# Designing a minibinder for ribosomal protein uS9

The binder covers a patch of small ribosomal subunit protein uS9 where the start of the chain, neighbouring strands and loops, and the end of a helix meet. The surface mixes nonpolar and charged side chains.

Target: MKPLVQTTGRRKSAIARVRFRAGEGKITVNGRTVEDYFPNDTHRMILTEPLRVAEAADRYDIDATMDGGGPTGQAGAMRLGIARGLAELDPEDRAALKQAGFLTRDARAKESKKYGLKKARKAPQYSKR

Starting design, a helical minibinder of 91 residues: SREALLRPMEHLFDRSEDLQEVSSPAERRDFLERLERVAGGDATEENIELARSAFNRIADKALAAAAGDPEKRRRVYQLQRVLERVLENFQ

The predicted pose of the binder on its target:
Amino acid sequence: MKPLVQTTGRRKSAIARVRFRAGEGKITVNGRTVEDYFPNDTHRMILTEPLRVAEAADRYDIDATMDGGGPTGQAGAMRLGIARGLAELDPEDRAALKQAGFLTRDARAKESKKYGLKKARKAPQYSKR
Amino acid sequence: SREALLRPMEHLFDRSEDLQEVSSPAERRDFLERLERVAGGDATEENIELARSAFNRIADKALAAAAGDPEKRRRVYQLQRVLERVLENFQ
């Protein structure tokens, strides 16, 4: 059976290639059941979060090929791949998935440097009204 | 089951505001009935083409209405792609 869509998710050094097919909610990872591949309940809850937001837990069969990283990074990579696939299949779900934070590549908060503004000092007069 | 293979297309079709804007309830019902006939054991080449044609009559109107709107055009093309993948399961 050919996939409806295929997406990629990344987290740390982990890469998930995720394929969606019509089905009833079966999830497999590297040819194994999701319970076998991710025995830790926390990882399974993480990777299935986008399916709950889209109310799609029983609409698709999903298979993923995992490459690199450890289990936590792989669960995050798979979550991103699943969220991207749901958004591609149904654009009406994209806003909810984005608002929930599932479409970002980097879940870790990171302080942005202030750009360009050399407010230190100088200054001459930049202003016009 | 064979009907389960249609559920993603039926779900996505029913949610598409782009297609609803250009189609009547009768046109939408006609497509869904033809699609279900394909899964119900009538997956002949003729019935598959009738389902495809019913969808494409609606999609062509949506693409015409989407002139100058690349995001809307992309959404309609994505639905066409999903339909083809679903129909391939019966060929």

All structures and binding effects here are computed; none is measured. Each candidate is compared with the parent, the best design so far. Residues belong to the binder unless marked as the target's.

## A4Y and D14E

In helix 1, A4 grazes target A22 and E24, while D14 has no lasting contact. Would you expect A4Y with D14E to destabilise the complex?

Prediction: No, it is likely much more stable. Y4 rests against target G23 and E24, and P8 gains target R59, although R85 loses a backbone hydrogen bond to target L4. The ring may cover the loop better, but neither replacement is tested alone. Both carry forward.

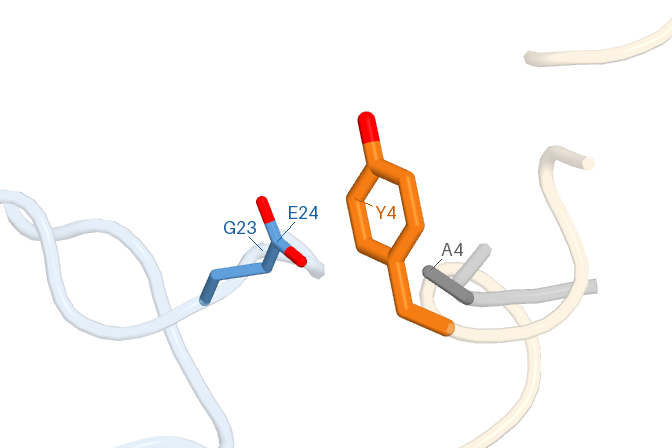
A4Y beside target G23 and E24, with the old side chain gray, the new one orange and target residues blue. Throughout, dashed lines are the polar contacts of just the one model drawn; the text counts only contacts that most of the models share.

## R75K

R75, in helix 5, leans on target P91. Should R75K go into affinity maturation?

Prediction: Optional; binding seems unaffected. Lysine meets the same proline, probably through its similar hydrocarbon stem. The parent stays.

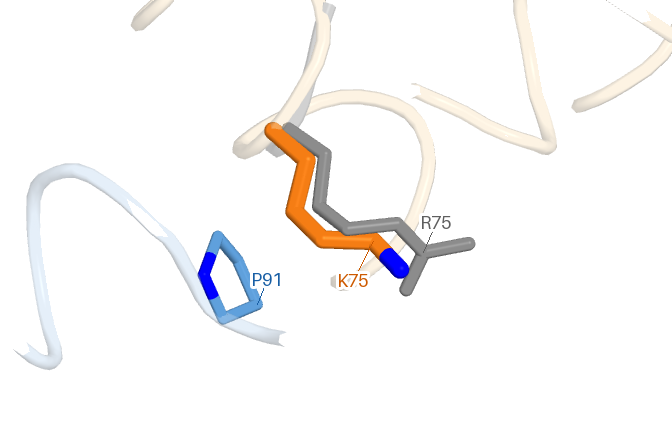
R75K beside target P91.

## P8V and S53R

P8, in helix 1, nestles against target L4, A22, R59 and Y60; S53, in helix 4, has no regular partner. Is the effect of P8V with S53R on affinity positive, negative or null?

Prediction: Strongly negative. The binder cannot be placed reliably, and both replacements are dropped. Its interface location makes position 8 the likelier cause.

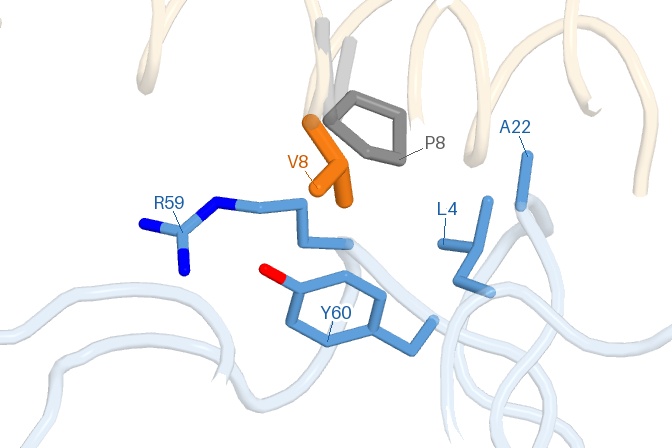
P8V overlaid on the parent's pose, near target L4, A22, R59 and Y60.

## P8V

If only P8V is made, at that same patch, would you call the result a stronger or weaker binder?

Prediction: Much weaker, again without a dependable pose. Valine alone is enough to harm this parent, which keeps its proline.

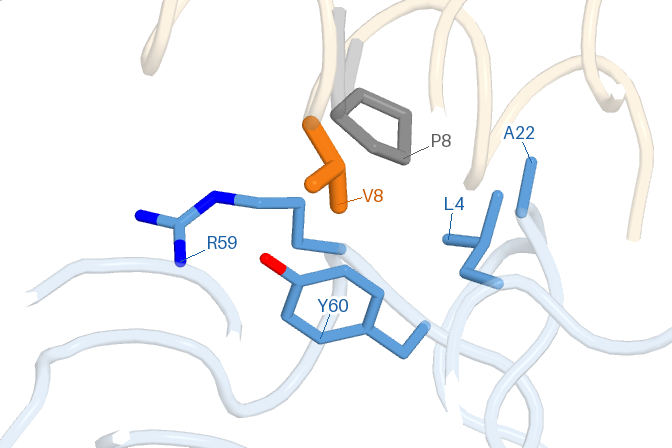
P8V on the parent's pose, with target L4, A22, R59 and Y60.

## Y4A and P8V

Y4 lies against target G23 and E24, and P8 against target L4, A22, R59 and Y60. Does Y4A with P8V impair binding?

Prediction: No, it improves binding greatly. A4 meets target A22 and G23, V8 meets target A22, R59 and Y60, and L5 gains target M1, though R7 and H11 lose hydrogen bonds.

Valine thus fares badly with Y4 and well with A4. These positions are a helical turn apart, so the smaller neighbour may let the helix settle in a way that suits valine. This becomes the parent, with E14 retained.

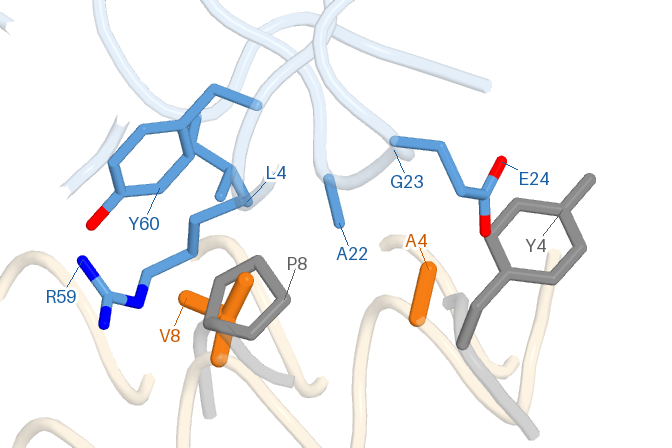
Y4A and P8V among target L4, A22, G23, E24, R59 and Y60.

## R15Y and Q78H

R15, in helix 1, forms salt bridges with target D90 and D93 and touches target E92. Q78, in helix 5, hydrogen-bonds to the backbone of target A87 and E88 and touches target P91. Up, down or flat: binding after R15Y with Q78H?

Prediction: Far down, with no trustworthy placement. Disrupting either set of polar contacts could be responsible. Neither replacement is kept.

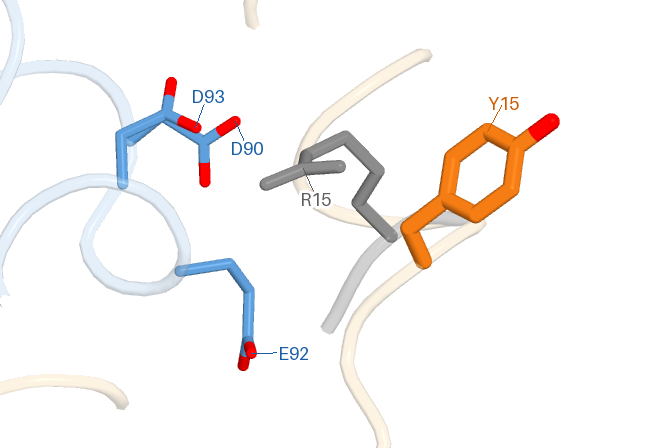
R15Y on the parent's pose, near target D90, E92 and D93.

## V82F and N89E

In helix 5, V82 touches target L89, while N89 touches target M1 and K2 and hydrogen-bonds to the latter's backbone. Would you expect V82F with N89E to destabilise the complex?

Prediction: Yes, severely, and no clear pose emerges. Phenylalanine may be too bulky, or glutamate, unable to donate a side-chain hydrogen bond, may suit the backbone poorly. The parent stays.

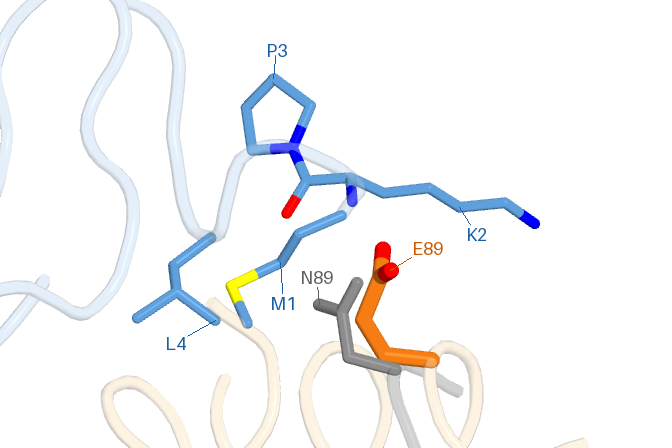
N89E on the parent's pose, near target M1, K2, P3 and L4.

## R75M and L79I

R75 and L79, in helix 5, both rest on target P91. Should R75M with L79I go into affinity maturation?

Prediction: No; the pair seems to undermine binding badly, leaving the pose uncertain. Lost charge near an acidic stretch or altered branching against the proline could explain it.

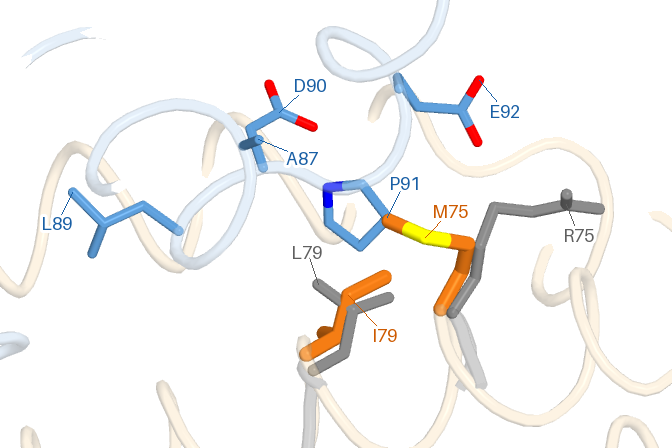
R75M and L79I on the parent's pose, around target D90, P91 and E92.

## R15Y

R15 pairs with target D90 and D93. Is the effect of R15Y alone on affinity positive, negative or null?

Prediction: Strongly negative, with no reliable pose. Neutral tyrosine cannot form those salt bridges, which probably anchor the binder. R15 stays.

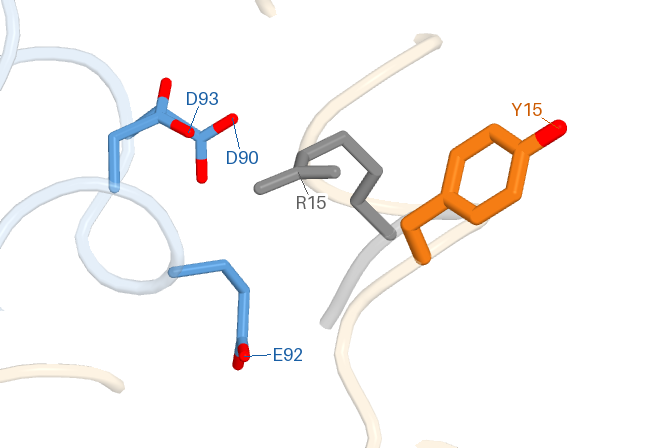
R15Y overlaid on the parent's pose, facing target D90, E92 and D93.

## S1W and R15Y

S1, at the binder's tip, only brushes target M1 and A22, while R15 engages the target's aspartates. Would S1W with R15Y make a stronger or weaker binder?

Prediction: Much weaker, and its placement is unresolved. Tryptophan apparently cannot compensate for the missing arginine. Both are dropped.

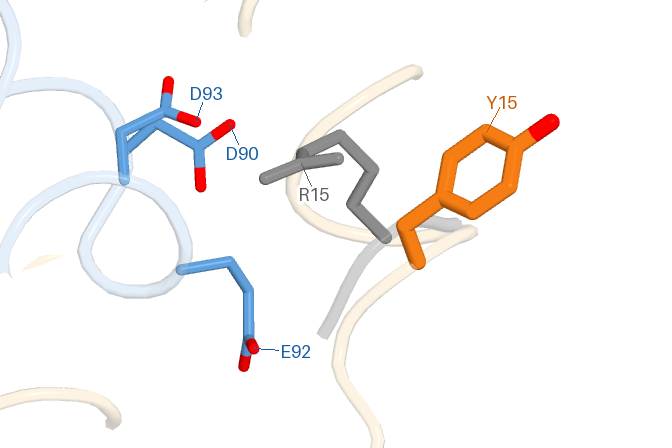
R15Y on the parent's pose, beside target D90, E92 and D93.

## L5I and N89L

L5, in helix 1, contacts target M1 and A22; N89 contacts target M1 and K2. Does L5I with N89L impair binding?

Prediction: Yes, heavily. I5 keeps only target A22, and binder L89 only target M1. Reduced packing and the lost hydrogen bond to target K2 probably loosen the hold on the target's first residues, though each replacement's share is unknown. The parent stays.

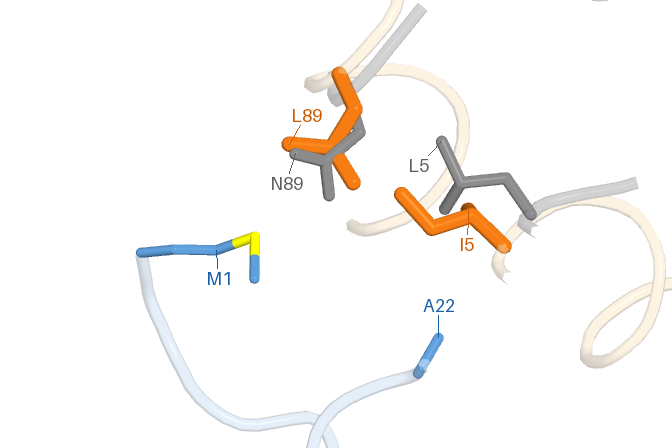
L5I and N89L near target M1 and A22, with the parent laid onto the new pose.

## H11W

H11, in helix 1, lies against target R59 and hydrogen-bonds to it. Up, down or flat: binding after H11W?

Prediction: Far down. Tryptophan still touches target R59 and hydrogen-bonds to target D90, but the binder shifts and Q78 loses target A87, E88 and P91. Accommodating the larger ring seems to cost helix 5 part of its grip. H11 stays.

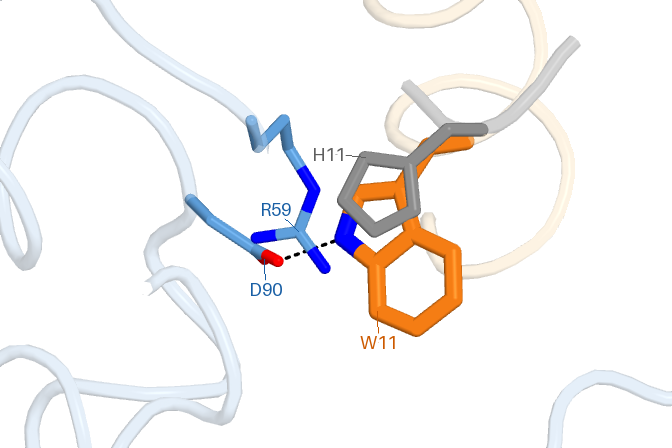
H11W near target R59 and D90, with the parent laid onto the new pose.

## V8Y

V8 sits against target A22, R59 and Y60. Would you expect V8Y to destabilise the complex?

Prediction: Yes, greatly. Tyrosine reaches target L4, Y60 and L89, hydrogen-bonding to the last one's backbone. However, L12 loses target L89 and Q78 its bond to target A87, suggesting that the ring displaces its neighbours. V8 stays.

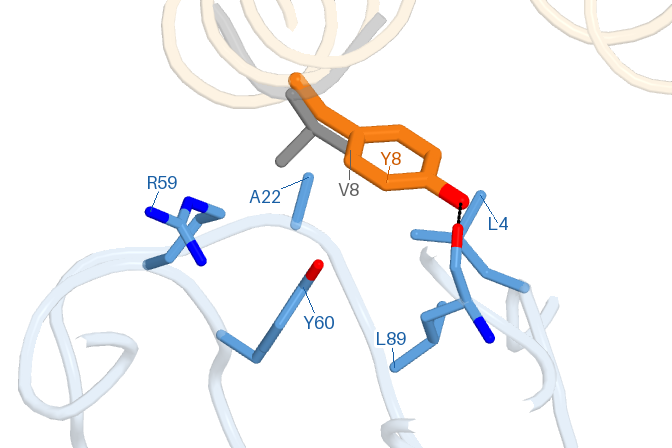
V8Y among target L4, A22, R59, Y60 and L89.

## E17R

E17, in helix 2, makes a backbone hydrogen bond with target E92, and their negative charges lie close. Should E17R go into affinity maturation?

Prediction: Yes; it seems to boost binding. Arginine keeps the hydrogen bond and adds a salt bridge to target E92, likely turning repulsion into attraction. This becomes the parent.

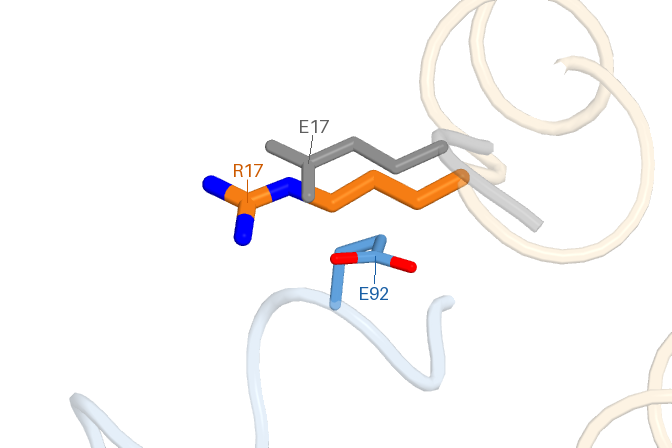
E17R beside target E92.

## R75K

In this parent, R75 still leans on target P91. Is the effect of R75K on affinity positive, negative or null?

Prediction: About null. Lysine keeps that contact and forms a salt bridge with target E92, while R17 loses its backbone bond there. Gain and loss may cancel, and the parent stays.

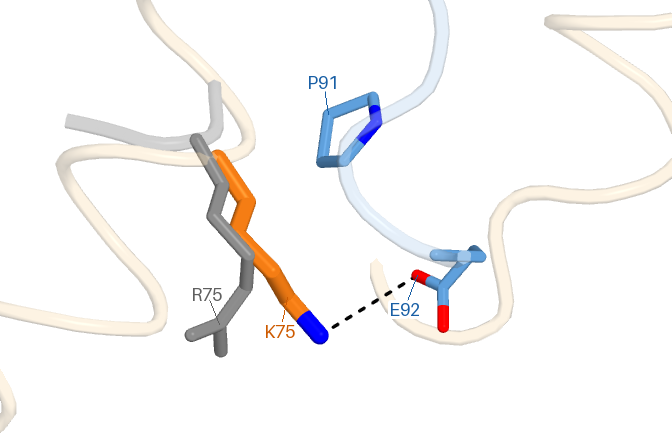
R75K with target P91 and E92.

## L12V and S24T

L12, in helix 1, touches target L89 and D90; S24, in a loop, has no lasting contact. Would L12V with S24T make a stronger or weaker binder?

Prediction: Neither; it is comparable. The shorter valine keeps only target D90, and Q78 loses its backbone bonds. A new hydrogen bond from H11 to target D90 may compensate. Neither replacement is kept.

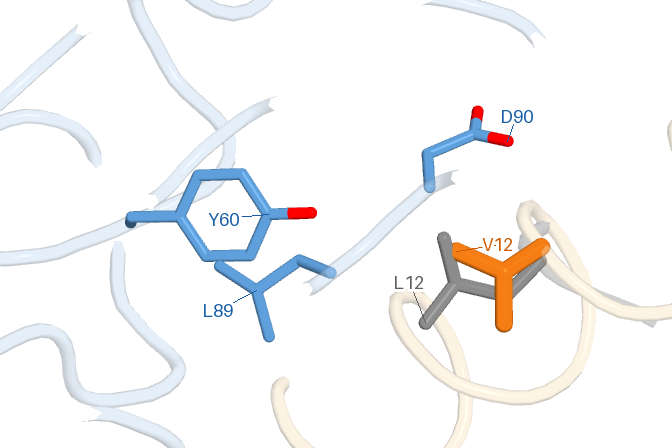
L12V near target Y60, L89 and D90.

## L12Y and N89E

L12 rests on target L89 and D90, and N89 on target M1 and K2. Does L12Y with N89E impair binding?

Prediction: Yes, severely, leaving no credible pose. Tyrosine may crowd the interface. Both candidates carrying N89E fare badly, but each also adds an aromatic ring, so the cause remains open. The parent stays.

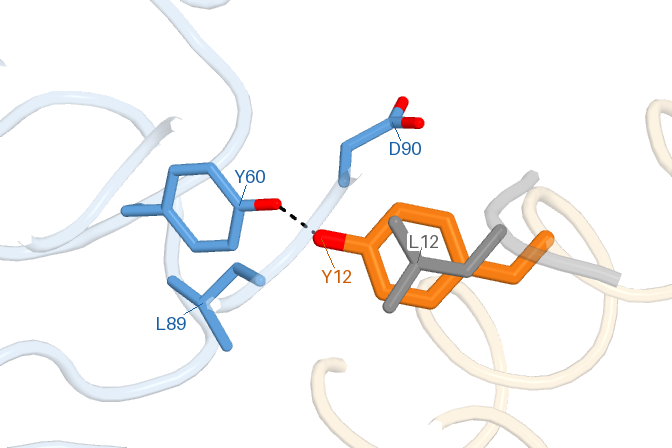
L12Y near target Y60, L89 and D90.

## G40S and E45P

Neither G40, in helix 3, nor E45, in helix 4, consistently touches the target. Up, down or flat: binding after G40S with E45P?

Prediction: Flat, probably because both remain outside the interface. The parent stays.

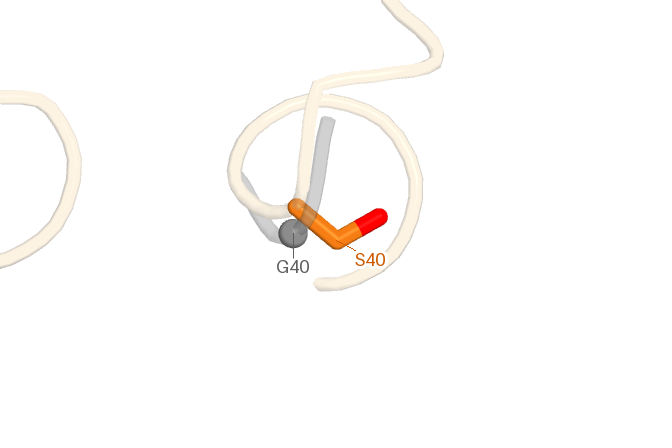
G40S, with no target residue close enough to draw.

## L5K and R85A

L5 contacts target M1 and A22, while R85, in helix 5, lies against target L4. Would you expect L5K with R85A to destabilise the complex?

Prediction: Yes, greatly. K5 loses target M1, and A85 merely grazes target K2 and L4. Thinner nonpolar packing at either position could be responsible. Both are dropped.

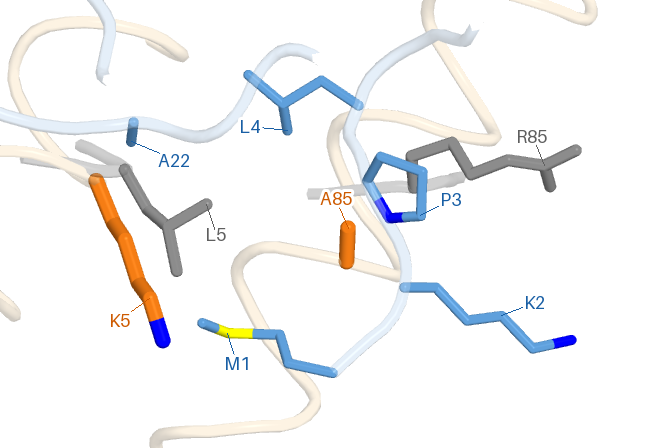
L5K and R85A near target M1, K2, P3, L4 and A22.

## What this target wants

The best design carries P8V, D14E and E17R and is predicted to bind far better than the start, with a confidently modelled interface. D14E has no demonstrated role of its own.

Final design: SREALLRVMEHLFERSRDLQEVSSPAERRDFLERLERVAGGDATEENIELARSAFNRIADKALAAAAGDPEKRRRVYQLQRVLERVLENFQ

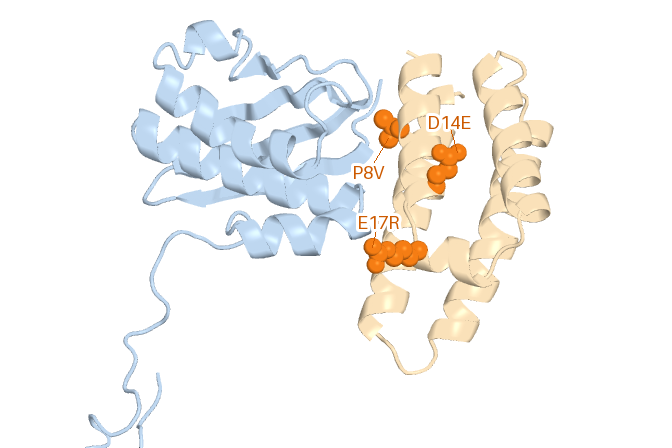
The final complex, with the target pale blue, the binder pale orange and side chains that differ from the start as orange spheres.

The predictions favor compact side chains along helix 1: alanine at 4 together with valine at 8, around target A22 and Y60, and histidine at 11 against target R59. They also favor positive charge facing target D90, E92 and D93, supplied by R15 and R17.

Paired replacements suggest, less directly, keeping nonpolar L5, L79 and V82, the long side chain of R85, and the amides of Q78 and N89, which bond to the target's backbone. Position 75 accepts arginine or lysine, and position 12 appears to tolerate valine.

The predictions argue against large aromatics at 8 or 11, tyrosine at 15, Y4 combined with V8, and losing contact with the target's first residues. They favor judging each replacement alongside its neighbours, since a new contact can cost existing ones.